User: What surface does my 66-residue minibinder cover on its target, a response regulator receiver domain-containing protein from Dyadobacter?

Target: MKIEKIIYIVEDDIDDMLLISEAVKSVDRDIKIISCENGAELIEKIELTPGDQPSLILLDMNMPKMNGMETLQYIRSSRCFDHIPVVMLSTTNDFTLIESAYRAGVNTFYTKPIHYQDLKSIARELTSFFINGQYQTTED

Starting binder: MSEEEREEILRAFREFLRRNEGRDPREVMIEFLRALKESGVIGAQELLRGLARIFPRYLAEKRRRQ

Predicted structure:
Amino acid sequence: MKIEKIIYIVEDDIDDMLLISEAVKSVDRDIKIISCENGAELIEKIELTPGDQPSLILLDMNMPKMNGMETLQYIRSSRCFDHIPVVMLSTTNDFTLIESAYRAGVNTFYTKPIHYQDLKSIARELTSFFINGQYQTTED
Amino acid sequence: MSEEEREEILRAFREFLRRNEGRDPREVMIEFLRALKESGVIGAQELLRGLARIFPRYLAEKRRRQ
């Protein structure tokens, strides 16, 4: 139709990237997934390919070159991208790091689950709200 | 923590958001997280997931009213 829904997954761990991608596809096979290994690759792609604007960014906290916090800060400082929803996924339950993410402007933060069934449940929650749901309602 | 304790905390979070409706939602979230840390409620993965589910919905509701 006229709007393609695109999720950017920013994750340096190939096993996690594949599991997250599979979880999203299991919920909705029509969602386009663009994979990035770090924040620098994400920024390059969204700046060079304006036709592939993110509907949602799934952002890992710990990555080489440009980590998740640095990436979030860049996105929120850019007028072109500051409205894009960002959800962080991390292995940490450290409240100090979670607090820092919310202070920097993350939309929400999930701890990476151990079991794939929980990852699918998270993917369903994210797509239901951010892709197909209330977040996309811009009338105000 | 027990399921009962988790649900009680999540109910308190919803009430805390409601009572602080006039404030910056990020500062309200940070304040709640600090209170949890100070009370010794740390590392409960299902609690954090509950907060993660509630907060963006609250933000969307707040945007609609403005």

Reply: The binder's second helix lies against the target helix bearing Phe95, Glu99 and Tyr102. Its third helix crosses the target strand at Thr108 and Tyr110 and reaches Glu125 and Phe129. All structures and binding outcomes here are computed, not measured.

Each candidate makes swaps in the parent, the best binder so far. Below, residues numbered up to 66 are the binder's, and higher numbers are the target's.

User: Would the binder bind better or worse after Ala52Asn?

Reply: Worse, by prediction. In the third helix, alanine touches target Tyr110 and hydrogen-bonds through its backbone to Thr108. Asparagine bonds to Tyr102 and the Phe109 backbone, but binder Leu48 and Pro56 lose packing, which may outweigh that gain.

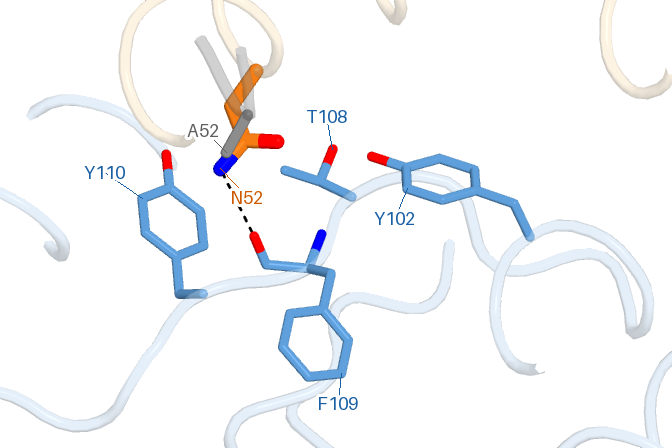
Ala52Asn, with the old side chain gray, the new one orange, and target Tyr102, Thr108, Phe109 and Tyr110 blue. Dashes in these pictures mark polar contacts in a single prediction; the text follows the consensus of the predictions, so the two can differ.

User: What's the binding outcome of Pro56Ile?

Reply: No meaningful shift is predicted. Proline, in the third helix, rests against target Thr108 and Phe129, while isoleucine keeps only Phe129. The parent stays.

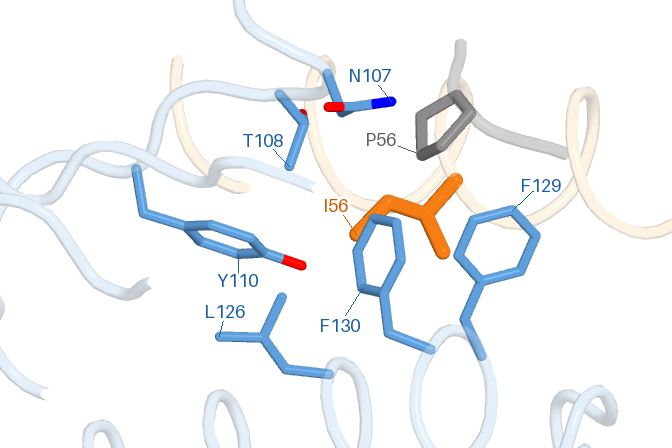
Pro56Ile beside target Thr108, Tyr110 and Phe129.

User: Does Pro56Leu sacrifice binding strength?

Reply: No, predicted strength improves. Leucine keeps both of proline's partners and adds target Tyr110, Phe130 and Tyr135. Since isoleucine also removes the proline without helping, leucine's fit among these aromatic rings is the likely reason. This candidate becomes the parent.

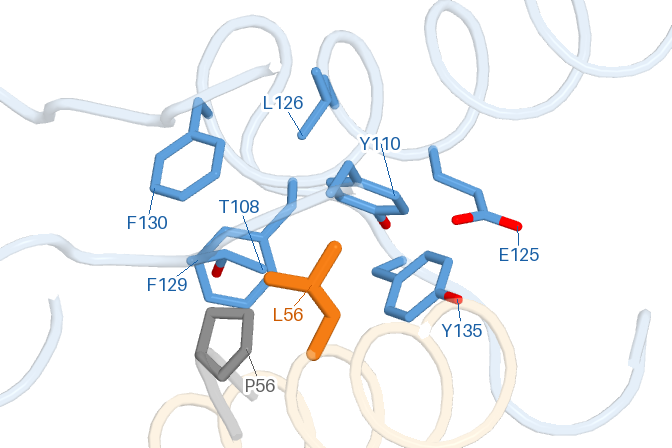
Pro56Leu among target Thr108, Tyr110, Phe129, Phe130 and Tyr135.

User: Would Ala52Gly strengthen the binder's grip?

Reply: No, it weakens the modelled grip. Alanine's methyl group sits against target Tyr110, whereas glycine only grazes Tyr102 and Thr108. Having no side chain probably leaves a gap and may loosen the helix.

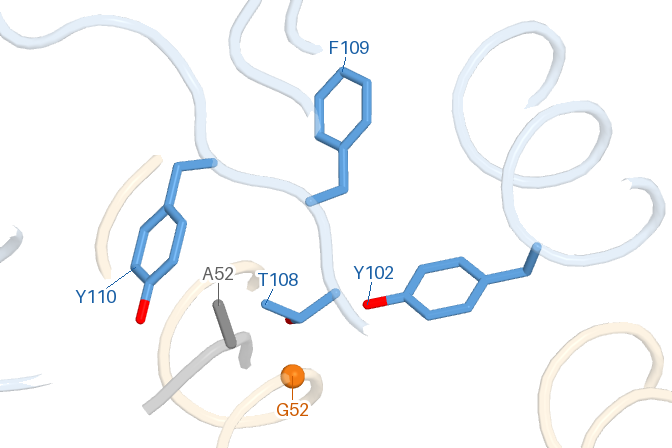
Ala52Gly near target Tyr102, Thr108 and Tyr110.

User: Is Ile30Asn harmful or helpful to the complex?

Reply: Very harmful, by prediction. From the second helix, isoleucine nestles against target Glu99, Tyr102 and Arg103. Asparagine keeps only Glu99, and its hydrogen bond to that backbone seems a poor replacement for broad nonpolar contact.

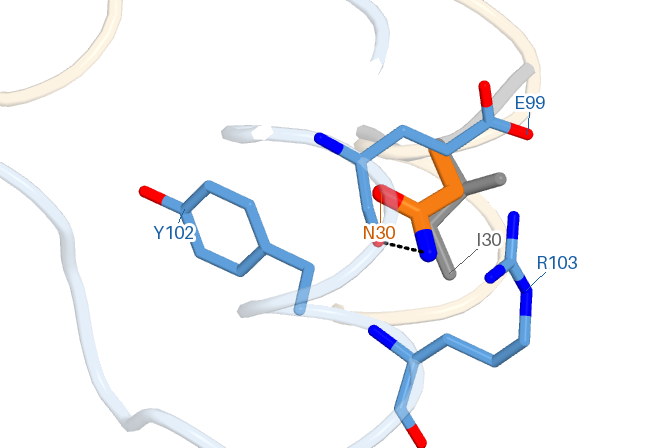
Ile30Asn facing target Glu99, Tyr102 and Arg103.

User: Would binding be better or worse after Lys37Arg?

Reply: Neither, it is expected to be similar. Both side chains reach from the second helix to touch target Phe95 and hydrogen-bond to Thr96. Arginine adds a salt bridge to Glu99 without evident benefit, so lysine stays.

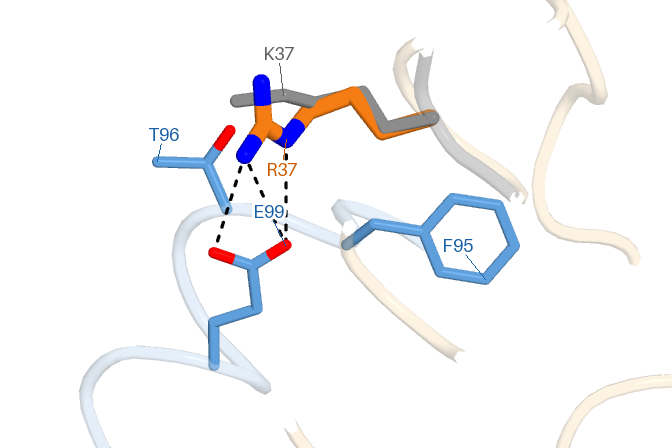
Lys37Arg with target Phe95, Thr96 and Glu99.

User: What's the outcome of Gly43Gln together with Leu56Met?

Reply: A large reduction in predicted binding. In the binder's loop, glycine skims target Asn93 and Phe95, while glutamine presses on both and on Asp94, bonding to the target backbone. Methionine keeps leucine's partners except Tyr135. Neither swap appears alone, so the blame cannot be assigned.

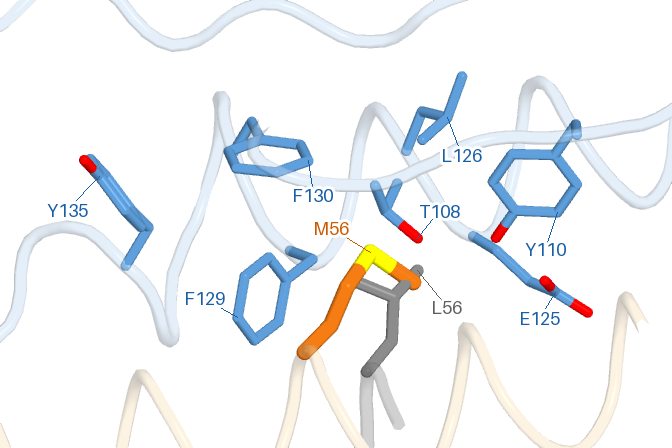
Leu56Met among target Tyr110, Phe129, Phe130 and Tyr135.

User: Does Ala44Tyr sacrifice binding strength?

Reply: Yes, computed strength falls. This loop alanine hardly reaches target Asn93. Tyrosine meets Phe95, but the binder shifts, and its Leu33, Leu36 and Lys37 lose contacts. The ring may be too bulky for the original arrangement.

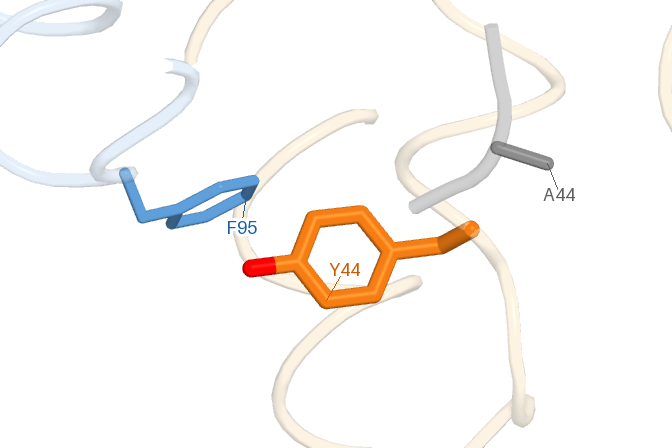
Ala44Tyr near target Phe95, with the old binder laid onto the new pose.

User: I'm deciding whether to order Phe55Tyr. Does it bind better or worse than the parent?

Reply: Better, predicted binding improves. Either ring, on the third helix, lies against target Tyr102. Binder Arg49 gains a hydrogen bond to Ser121, but the local contacts don't explain the improvement. This candidate is the new parent.

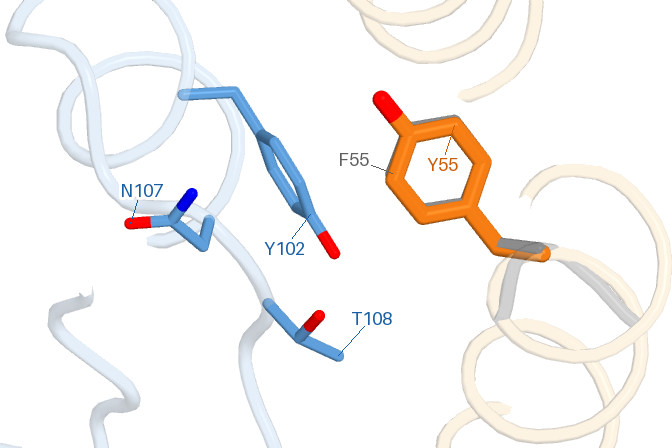
Phe55Tyr beside target Tyr102, Asn107 and Thr108.

User: Would Gln45Glu strengthen the grip?

Reply: No, modelled binding stays roughly where it is. Early in the third helix, glutamate keeps glutamine's contact with target Thr111 and adds Pro113. Its negative charge sits near Asp118, however, possibly cancelling the gain.

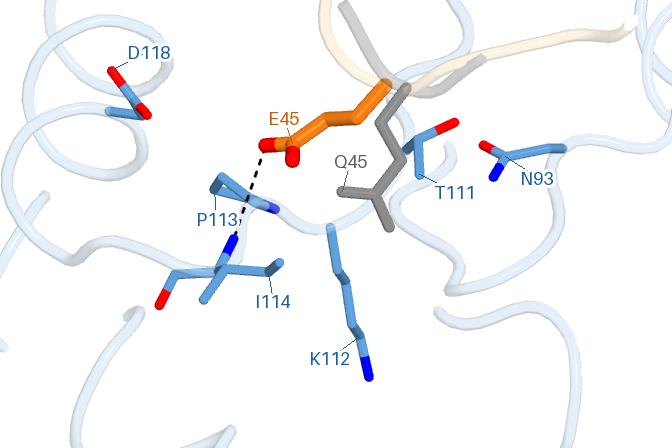
Gln45Glu near target Thr111, Pro113 and Asp118.

User: Is Arg57Ala harmful or helpful?

Reply: Neither, it is predicted to be roughly neutral. This third-helix arginine leans on target Tyr135 and pairs with Glu139, while alanine just brushes Tyr135 and Thr137. The salt bridge looks dispensable, but the parent is unchanged.

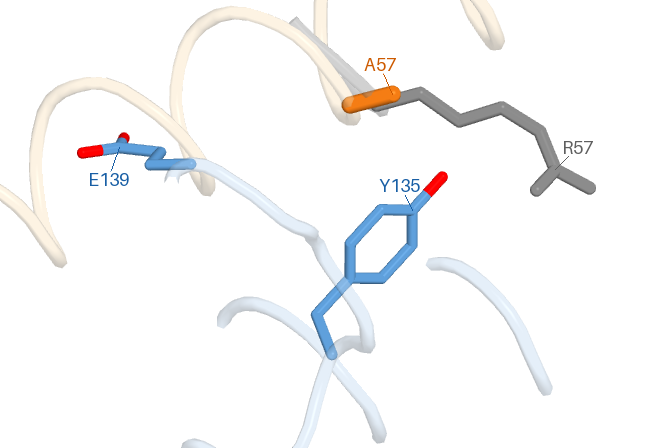
Arg57Ala with target Tyr135 and Glu139.

User: Would binding be better or worse after Gly43Asn plus Arg57Ala?

Reply: Neither, computed binding is similar. Like glycine, asparagine hydrogen-bonds with target Asn93, and it adds packing there and on Phe95. Alanine keeps Tyr135 but gives up the Glu139 salt bridge. The pair is not adopted.

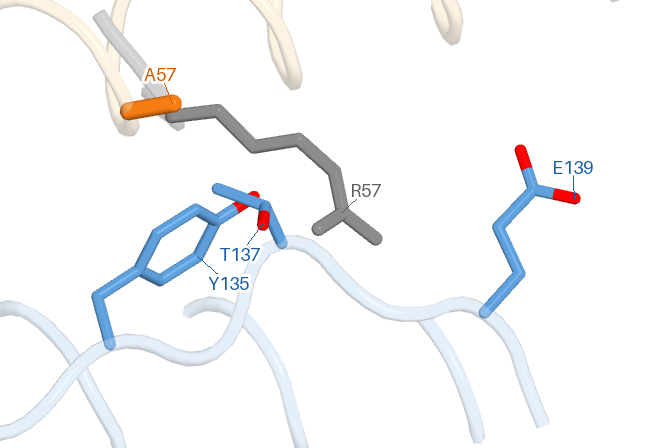
Arg57Ala near target Tyr135, Thr137 and Glu139.

User: What's the binding outcome of Gly43Ser?

Reply: No meaningful shift is expected. Serine also keeps a hydrogen bond with target Asn93 and settles against Asn93 and Phe95. Extra contact from this loop position seems to buy little.

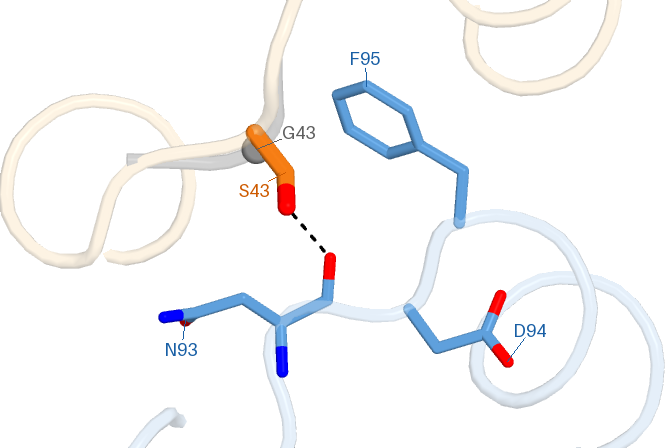
Gly43Ser beside target Asn93, Asp94 and Phe95.

User: Does Leu59Tyr sacrifice binding strength?

Reply: Yes, predicted strength drops sharply. Leucine, on the third helix, covers target Phe129, while tyrosine finds no lasting contact. Binder Arg63 loses its hold on Phe129 too, suggesting that enclosing this ring matters.

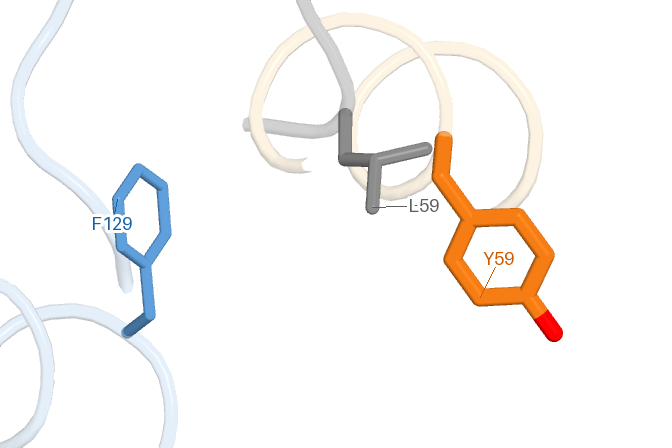
Leu59Tyr with target Phe129.

User: I'm considering ordering Val41His. Does it bind better or worse than the parent?

Reply: Worse, modelled binding drops. The loop valine sits against target Phe95, which histidine scarcely reaches. A compact nonpolar side chain probably suits that ring better than a polar one.

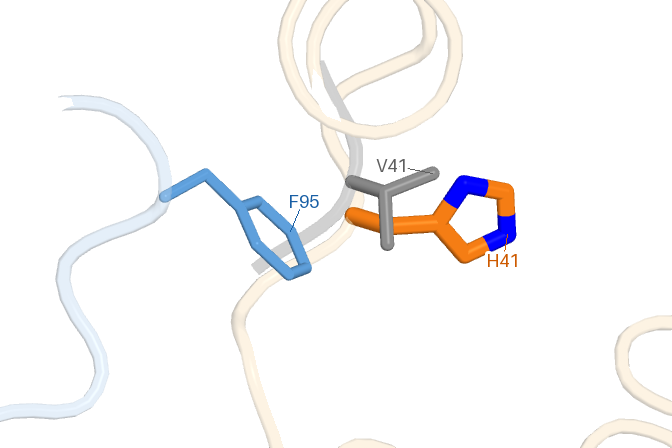
Val41His with target Phe95.

User: Would Arg34Gln strengthen the grip?

Reply: No, predicted binding stays about level. This second-helix arginine forms a salt bridge with target Glu99 but lies near the positive Arg103. Glutamine hydrogen-bonds to Glu99 instead, so losing both attraction and repulsion may even out.

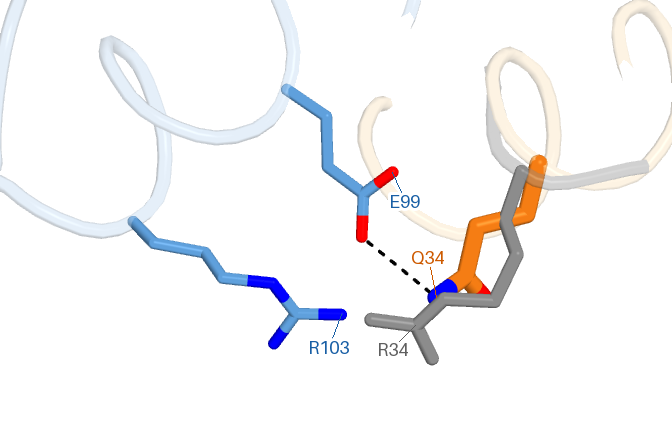
Arg34Gln facing target Glu99 and Arg103.

User: Is Arg64Lys harmful or helpful?

Reply: Neither, by prediction. Near the end of the third helix, arginine only grazes target Gln136, and lysine has no consistent partner. There seems to be little at stake here.

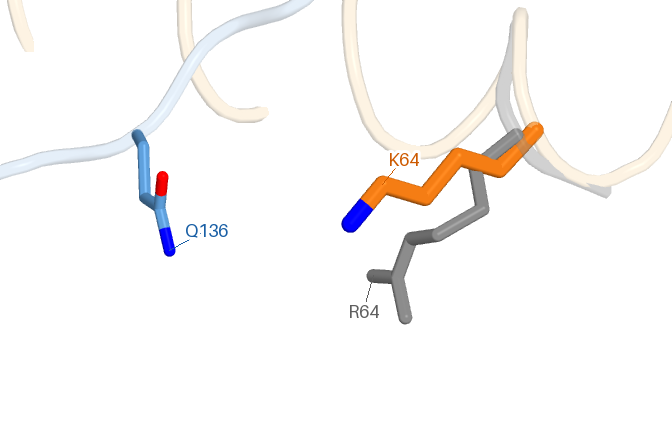
Arg64Lys near target Gln136.

User: Would binding be better or worse after Ala52Asn with Arg57Ala?

Reply: Better, by prediction. Asparagine keeps alanine's contact with target Tyr110 and adds a hydrogen bond to the Phe109 backbone, while Ala57 gives up the Glu139 salt bridge. Both swaps enter the parent.

Arg57Ala alone is neutral on the same parent, which points to Asn52 or the combination. Yet Ala52Asn hurts the starting binder despite making the same backbone bond, so its value apparently depends on its neighbours, now Tyr55, Leu56 and Ala57.

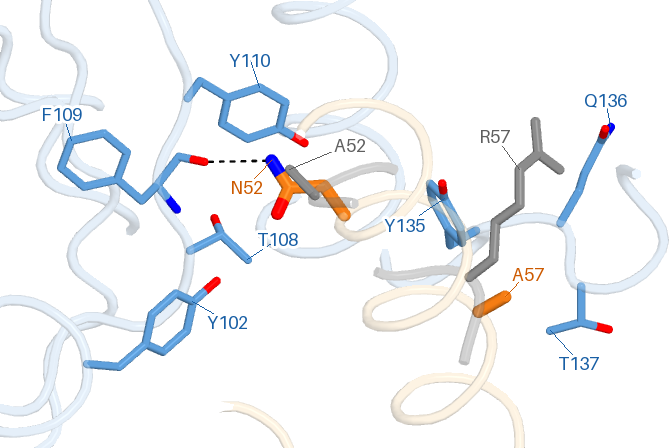
Ala52Asn and Arg57Ala with target Phe109, Tyr110, Tyr135 and Thr137.

User: What's the outcome of Arg49Lys plus Ala57Ser?

Reply: No meaningful shift in computed binding. The third-helix arginine touches target Tyr110 and Ile122, bonds to Ser121 and pairs with Glu125. Lysine trades all that for a salt bridge to Asp118, which may compensate. Serine, like alanine, only skims the surface around Tyr135. The parent stays.

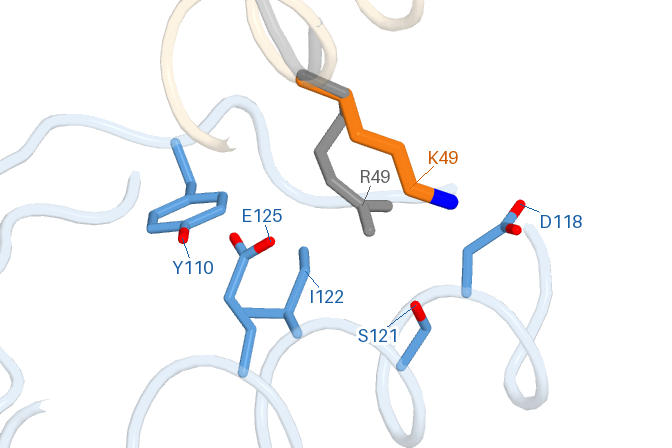
Arg49Lys among target Tyr110, Asp118, Ser121, Ile122 and Glu125.

User: Which design is best overall?

Reply: The candidate carrying Ala52Asn, Phe55Tyr, Pro56Leu and Arg57Ala. It is predicted to bind far better than the start, with a confidently modelled interface.

Final binder: MSEEEREEILRAFREFLRRNEGRDPREVMIEFLRALKESGVIGAQELLRGLNRIYLAYLAEKRRRQ

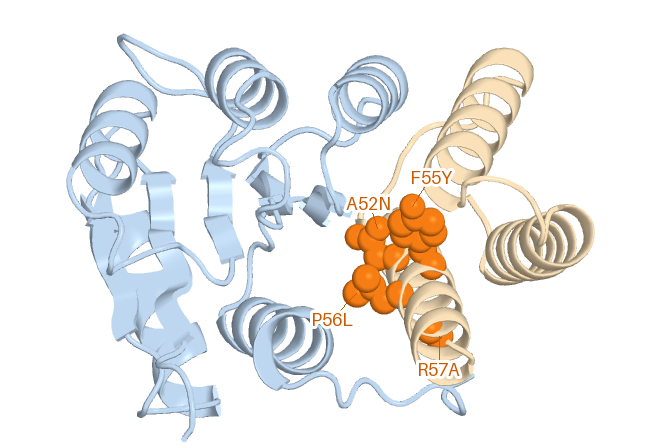
The whole final complex, with the target pale blue, the binder pale orange and the side chains that differ from the start as orange spheres.

User: What does this target want from a binder?

Reply: The predictions favor well-fitted nonpolar side chains against its aromatic residues: binder Leu56 and Leu59 around target Phe129, Ile30 against Tyr102 and its neighbours, and Val41 on Phe95. Shape counts, since isoleucine does not match leucine at 56. They also favor tyrosine at 55 and, alongside Tyr55, Leu56 and Ala57, an asparagine at 52 that bonds to the target strand.

Binder positions 34, 37, 45, 49, 57 and 64 tolerate the swaps tried, so individual salt bridges seem secondary. The predictions argue against polar replacements at 30 and 41, tyrosine at 44 or 59, glycine at 52, and Gln43 combined with Met56.